User: The target is a GSKIP domain-containing protein from Nyssorhynchus: MPNNQGRIEKYHSYCDDDIIDWSTEATAIIEDIAQHIKEATLSKILKPTLSESFMNLTTLEDKRMCIKVSAVGLEVVGDEYDQNEKDRLELKRYETPYALLSDLSPSYINAFGNNLENALKQYLETSSNK

The starting binder is a nanobody: QVQLVESGGGLVQPGGSLRLSCAASGFNFNYYAMNWVRQPPGKGLEWVSDITQTGKHKTYVDSVEGRFTIIRDNDKKMVYLQMTSLKTEDTAVYYCAKDGDVYADDPSDHEGQGTQVTVSS

Here is the predicted structure of the unmutated complex.
């Protein structure tokens, strides 16, 4: 059998495009949620690998956590920055950062509901002025 | 486009002090943690420090902790590195980087030109 590794790389000139840079994915997450959190950074202590990266997050409630970002989603791996606790009793995994915030940040949920209410008020005010 | 302009480097004796500056433009500065990285002569890039978006959390590589202080000014879109008790091993080109760009392997992949710090007796 021809070597499958070499055949795959030769036939797919975009193999470099298929390799996921998990630090880039974590950065995109931070950009997407920047308005909904106090702060977030890539971990510089927990180095990225080909399969994962780590980010640190502080919610609007001042709750700190360390999140592993990988193909299986976002996993809370520590209750402090730069912690990858391999023996966690409860493993929380999320498909999106919004699912994570919806579960772990009550202020995120309250802000979402307030935005909906404000948009409806603006719609009603605009309609009544016509 | 992202633009980062480093300045404030120079020649200083061991035990001396310098303050590096980084002027940022072309992106939403407040959305990103900011970093300093450095390249010692003949070596690869090494991460030095970061600061979170609010400035409340700062992290340093062990070799500079207690001697360097990272500071940001979100109104002016500036990052600073206050360096004291400088040692010859601190000699390097220093770059600032927004989070996400900190793991670049090649100095040319950084947005700024960097600023040279030389610590020599």
């Amino acid at each position: 059998m021809p070597n499958n590794q070499g055949r795959i790389e030769k036939y797919h000139s975009y193999c470099d495009d298929d390799i996921i840079d998990w630090s880039t994915e974590a950065t995109a997450i931070i950009e997407d949620i920047a308005q909904h959190i106090k702060e977030a950074t890539l971990s510089k202590i927990l180095k990225p690998t080909l399969s994962e990266s780590f980010m640190n997050l502080t919610t609007l409630e001042d709750k700190r956590m360390c999140i592993k970002v990988s193909a299986v989603g976002l996993e809370v791996v520590g209750d402090e920055y730069d912690q990858n606790e391999k023996d966690r009793l409860e493993l929380k995994r999320y498909e999106t950062p919004y699912a994570l915030l919806s579960d772990l940040s009550p202020s995120y949920i309250n802000a979402f509901g307030n935005n909906l209410e404000n948009a409806l008020k603006q719609y009603l005010e605009t309609s009544s002025n016509k | 486009q992202v633009q980062l302009v480093e300045s404030g480097g120079g020649l200083v004796q061991p035990g001396g002090s310098l303050r590096l500056s980084c002027a940022a433009s072309g992106f939403n500065f407040n959305y990103y943690a900011m970093n300093w990285v450095r390249q010692p002569p003949g070596k690869g890039l090494e991460w030095v420090s970061d600061i979170t978006q609010t400035g409340k959390h700062k992290t340093y590589v062990d070799s500079v902790e207690g001697r360097f202080t990272i500071i940001r000014d979100n109104d002016k879109k500036m990052v600073y590195l206050q360096m004291t008790s400088l040692k010859t091993e601190d000699t390097a080109v220093y770059y600032c980087a927004k989070d996400g760009d900190v793991y670049a392997d090649d100095p040319s992949d950084h947005e700024g030109q960097g600023t040279q710090v030389t610590v020599s007796s």

Where do they meet?

Advisor: The site centers on a target strand carrying E39, A40, T41 and L42, the following loop with K44, and a helix bearing E31. Binder N35, W47, D50 and D99 surround target K44, while binder T52, Q53 and T54 gather at target E39. Numbering is sequential along each chain, not by an antibody scheme. All structures and binding outcomes here are computational estimates, and none has been measured.

User: What happens in the first step, with N35W and K98D in the binder?

Advisor: The pair ranks worse than the start. N35, just past the first binding loop, hydrogen-bonds to target K44, and K98, at the base of the third, grazes target E31. The variant cannot be placed reliably. Tryptophan may crowd the target lysine, and aspartate may repel the glutamate.

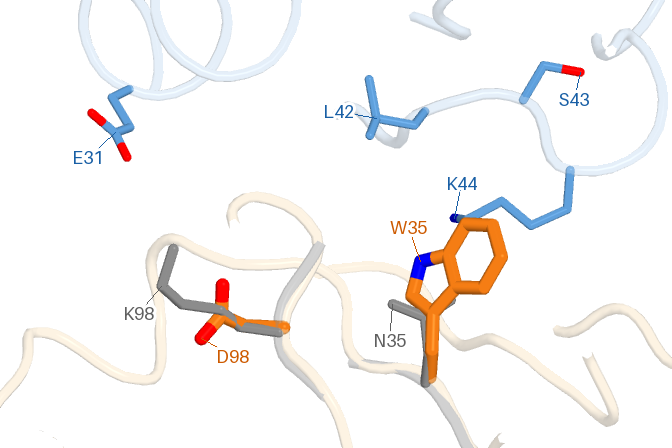
N35W and K98D are overlaid on the earlier pose near target E31, L42, S43 and K44, with old side chains gray, new ones orange and target residues blue. Throughout, dashed lines are the polar contacts of just the one model drawn; some don't hold up in repeat predictions, and the text doesn't count them.

User: What about N35S with G100S?

Advisor: The calculation disfavors it. G100 lies at the fringe of target T27 and L42, where a side chain may not fit, and serine at 35 may be too short to reach target K44. With no dependable pose, both explanations are inferences.

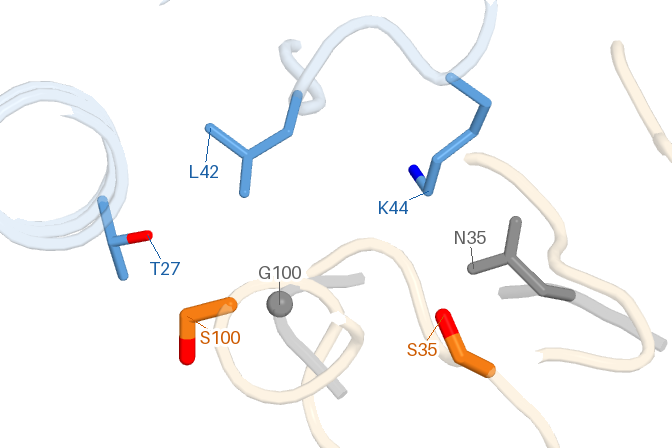
G100S and N35S are shown with target T27, L42 and K44.

User: And Y32K with D99N?

Advisor: This ranks worse than the start. Y32, in the first loop, rests against target E31 and hydrogen-bonds to it. D99 bonds to the backbone of target L42 and forms a salt bridge with K44. The new contacts are uncertain, but lysine lacks the aromatic ring and asparagine lacks the charge.

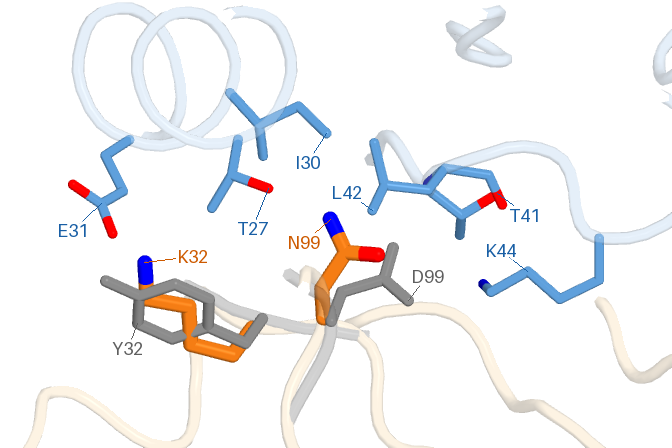
D99N and Y32K are overlaid on the earlier pose beside target T27, I30, E31, T41, L42 and K44.

User: How do D50K and Y103Q fare?

Advisor: They are disfavored. D50 supplies the other salt bridge to target K44, so a lysine there would bring like charges together. Y103, in the third loop, lies against target S23, L42 and P48 and bonds to the S43 backbone. Glutamine probably covers that patch less well, though the variant's placement is unresolved.

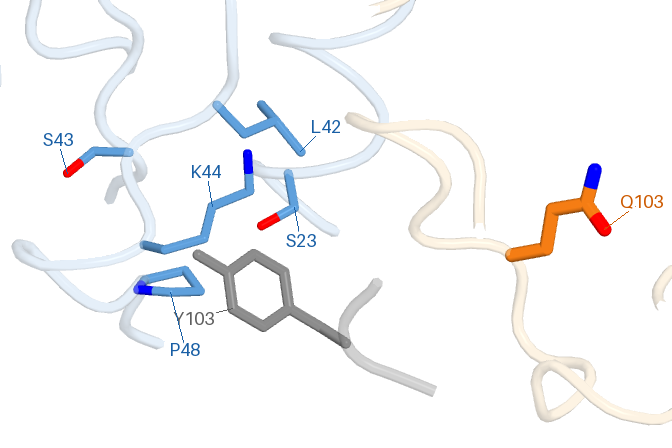
Y103Q is overlaid on the earlier pose with target S23, L42, S43, K44 and P48.

User: What do T54P and K98E do?

Advisor: Together they rank worse. Proline removes the second-loop hydroxyl that bonds to target E39, and glutamate at 98 puts an acid near target E31. Either could explain why no clear binding arrangement emerges.

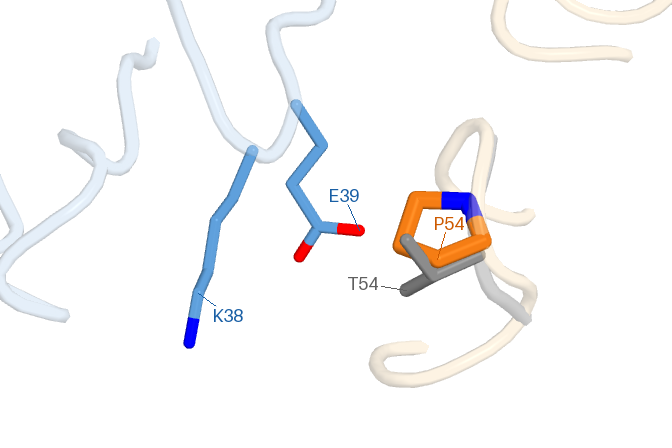
T54P is overlaid on the earlier pose next to target K38 and E39.

User: How about H57E and D99R?

Advisor: This step is disfavored too. H57, in the second loop, hydrogen-bonds to target R64 and leans on Y81. Glutamate could in principle pair with that arginine, but R99 turns a partner of target K44 into a like charge. No trustworthy pose shows how either settles.

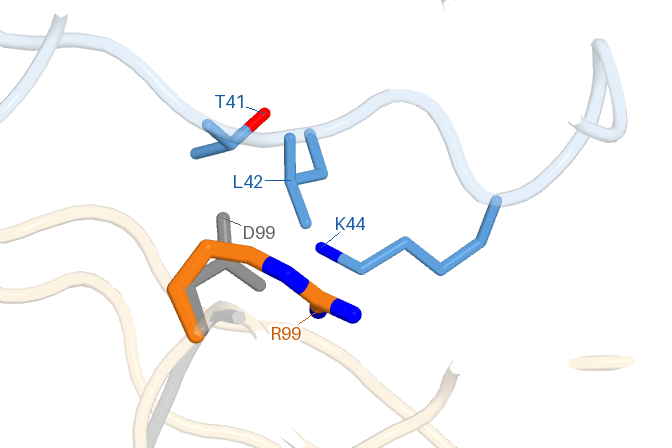
D99R is overlaid on the earlier pose with target T41, L42 and K44.

User: And T59N with D99L?

Advisor: The variant ranks below the start. T59, just past the second loop, only brushes target I45. Leucine at 99 resembles aspartate in shape but cannot form its salt bridge to target K44. That seems the likelier cost, although the pose is uncertain and neither change is isolated.

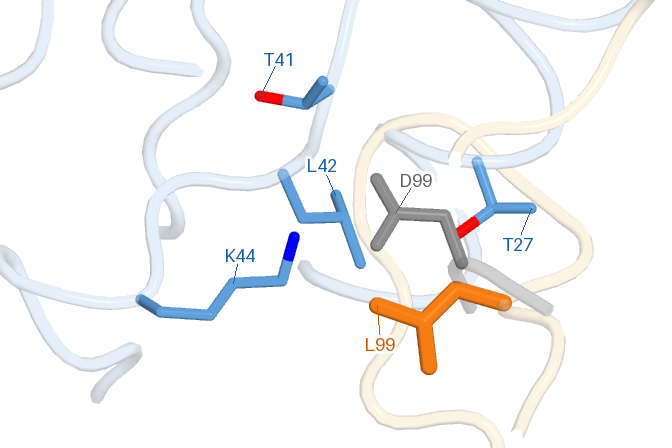
D99L is overlaid on the earlier pose among target T27, T41, L42 and K44.

User: What comes of Y32W and D50S?

Advisor: The calculation disfavors them. Tryptophan keeps an aromatic face for target E31 but lacks tyrosine's hydroxyl, while serine withdraws a negative charge from target K44. Both polar contacts may suffer, though the new geometry is unclear.

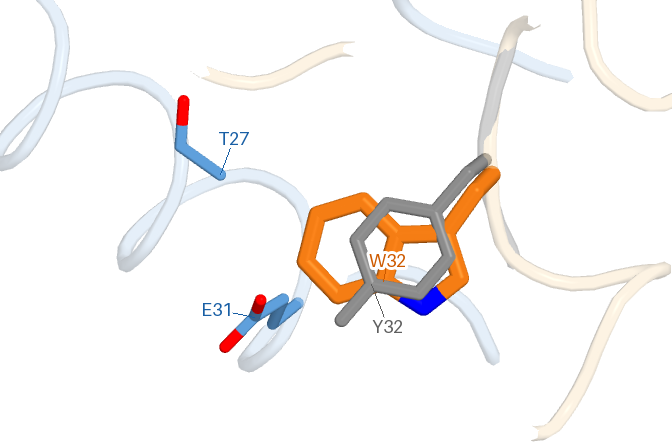
Y32W is overlaid on the earlier pose near target T27 and E31.

User: What about H57E with V102E?

Advisor: It ranks worse, so the start remains the best design so far. V102 skims target K44, and H57 meets target R64 and Y81. Acids near those basic residues look complementary, yet no reliable pose results. Losing the histidine ring may outweigh any attraction.

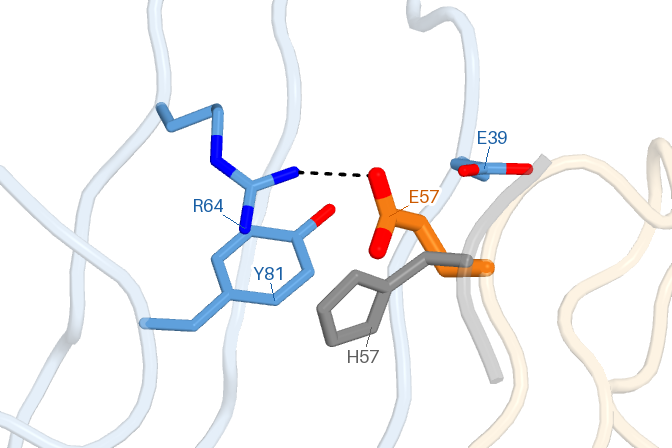
H57E is shown with target E39, R64 and Y81.

User: How do Y31N and D105E fare?

Advisor: They rank far better, and both are carried forward. In the first loop, Y31 rests on target A34, which the smaller N31 only grazes. In the third, D105 has no steady partner, while the longer E105 just reaches target H12 and S13.

These faint contacts do not explain the gain, but the pose also shifts. Binder T54 now adds packing and a backbone hydrogen bond to target E39, T59 settles against target I45, and H57 rests on target R64 in place of bonding to it. The benefit may come from this reseating, and neither change can take the credit alone.

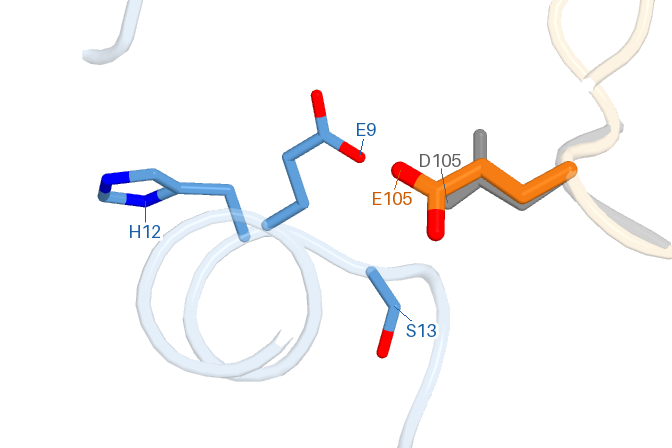
D105E is shown near target E9, H12 and S13, with the old binder overlaid on the new pose.

User: From that design, what do A33H and T54N do?

Advisor: They rank far worse. The small A33, in the first loop, fits against target T41, where histidine may be too bulky. Asparagine at 54 is still polar but may not reproduce threonine's bonds to target E39. The variant has no convincing placement.

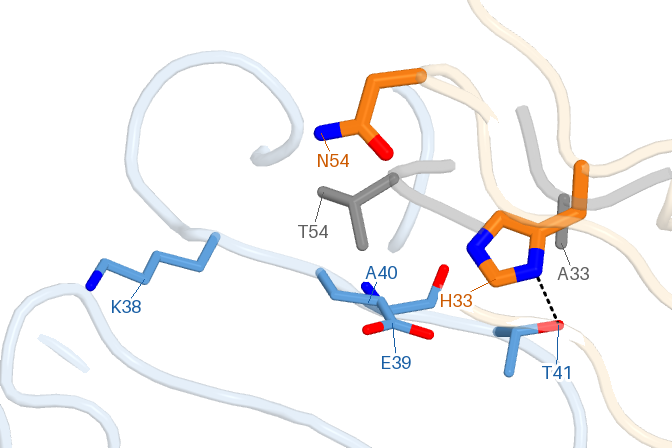
A33H and T54N are shown with target K38, E39, A40 and T41.

User: And Q53T with Y103D?

Advisor: The calculation strongly disfavors the pair. Q53 lies along target E39 and bonds to the A40 backbone, a reach threonine may lack. Aspartate at 103 removes the ring lying against target S23 and P48. Where the shorter side chains end up is uncertain.

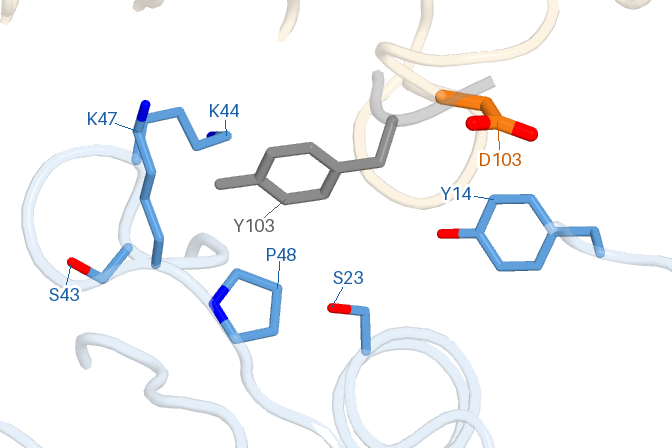
Y103D is overlaid on the earlier pose with target Y14, S23, S43, K44, K47 and P48.

User: What about G100I and Y103W?

Advisor: This step ranks far below the best design so far. I100 only brushes target L42, much as glycine does. W103 trades tyrosine's contact with target S23 and bond to the S43 backbone for packing along target K44 through P48. The pose shifts, and binder D50 and V102 gain packing against target K44. That added packing does not rescue the design, perhaps because the bulkier loop displaces a better arrangement.

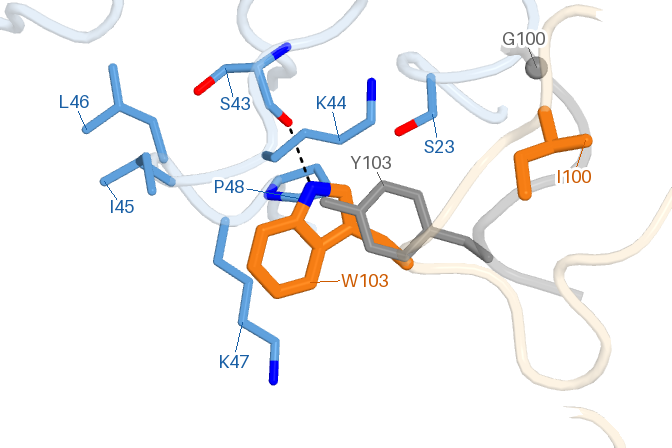
Y103W and G100I are shown with target S23, S43, K44, I45, L46, K47 and P48.

User: How do H57K and D99H turn out?

Advisor: They are heavily disfavored. Lysine replaces a ring resting on target R64 and Y81 with a positive charge that the arginine may repel. Histidine at 99 gives up the acid paired with target K44. The prediction offers no firm pose to separate these effects.

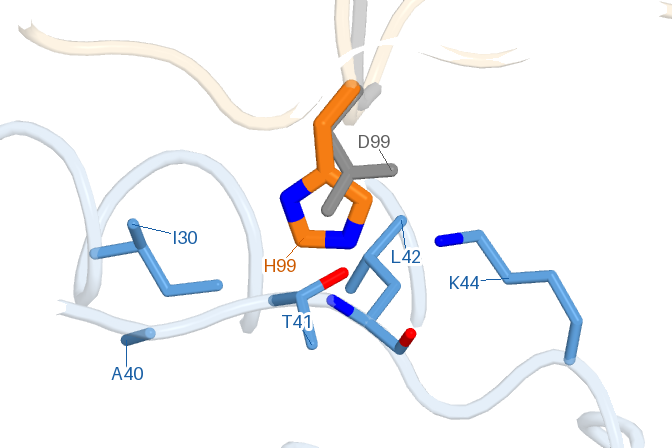
D99H is overlaid on the earlier pose beside target I30, A40, T41, L42 and K44.

User: What happens with Y32N and Y103E?

Advisor: The result ranks much worse. Two binder tyrosines disappear, one against target E31 and the other against target S23 and P48. Each combines packing with a hydrogen bond, which the smaller replacements probably cannot match, though their contacts are unresolved.

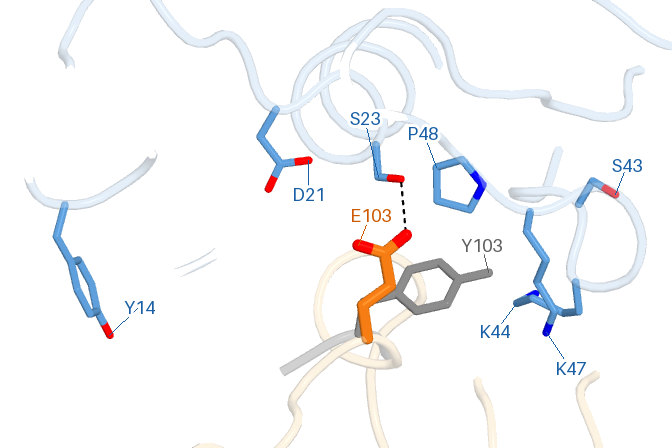
Y103E is shown with target Y14, D21, S23, S43, K44, K47 and P48.

User: And T54N with D99Q?

Advisor: These are strongly disfavored as well. Amides can hydrogen-bond, but glutamine is longer than aspartate and offers target K44 no charge, while asparagine reshapes the contact with target E39. No stable placement is predicted, suggesting that polarity alone is not enough.

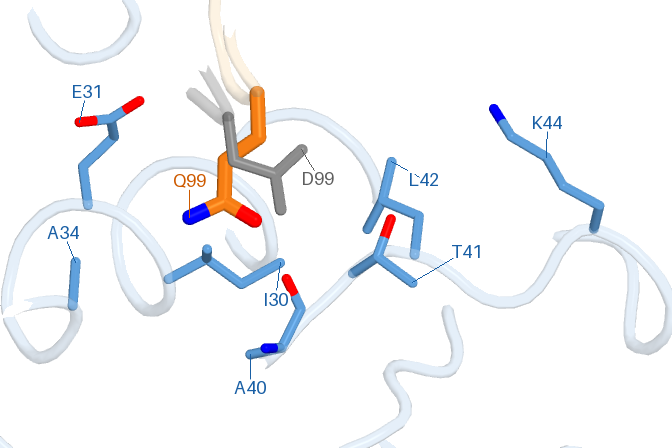
D99Q is shown among target I30, E31, A34, A40, T41, L42 and K44.

User: What do K56S and S108G do?

Advisor: The calculation strongly favors them, and both are kept. K56, in the second loop, only skims target E39 and D62, whereas S56 hydrogen-bonds to E39. Nearby, binder T52 gains packing against target Y81, and T54 against target K38. A short hydroxyl side chain plausibly lets the loop sit closer. Position 108 has no steady target contact before or after, but glycine could affect the third loop's shape, so the gain belongs to the pair.

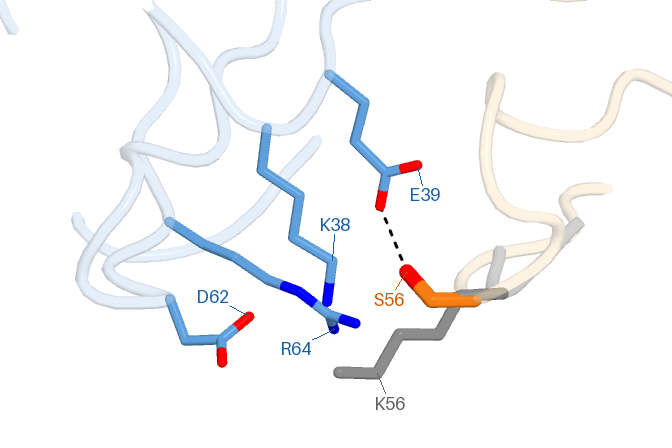
K56S is shown with target K38, E39, D62 and R64.

User: How about H57D and T59F?

Advisor: They rank far worse than the best design so far. Aspartate removes the ring against target R64 and Y81, and phenylalanine may be too large for threonine's place against target I45. The variant cannot be positioned with confidence, so the cause remains open.

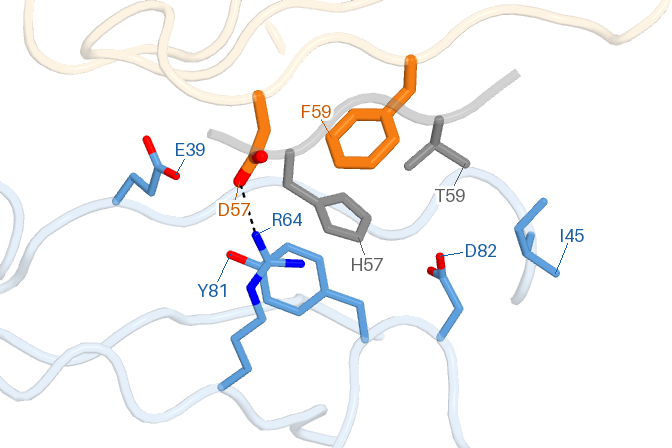
H57D and T59F are shown with target E39, I45, R64, Y81 and D82.

User: Which design is best overall?

Advisor: The one carrying Y31N, K56S, D105E and S108G ranks far better than the start and has a confidently predicted interface: QVQLVESGGGLVQPGGSLRLSCAASGFNFNNYAMNWVRQPPGKGLEWVSDITQTGSHKTYVDSVEGRFTIIRDNDKKMVYLQMTSLKTEDTAVYYCAKDGDVYAEDPGDHEGQGTQVTVSS

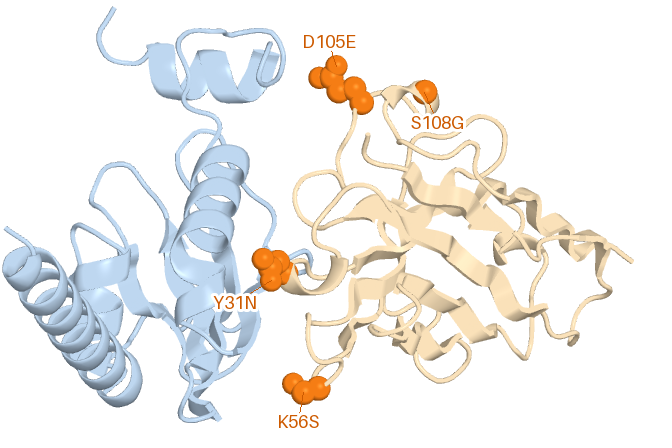
The whole final complex shows the target in pale blue and the binder in pale orange, with side chains that differ from the start as orange spheres.

User: What does this target want from a binder?

Advisor: The predictions favor two polar clusters. Target K44 takes the binder acids D50 and D99, a hydrogen bond from N35 and the aromatic face of W47. Target E39 takes short hydroxyl side chains at binder T52, T54 and S56. Binder Q53 and D99 also bond to the target strand's backbone.

Around these, the favored binder keeps Y32 against target E31, a small A33 against target T41, H57 against target R64 and Y81, and T59 against target I45. Every variant replacing binder Y103 ranks worse, although it is not among the final design's main contacts.

Because the changes come in pairs, rules for single positions are inferences. Still, the predictions argue against neutralizing or reversing the acids at 50 and 99, adding bulk at 33, 35, 59 or 100, and trading the rings at 32, 57 and 103 for charged side chains. They favor preserving that core while adjusting lightly engaged positions at its rim.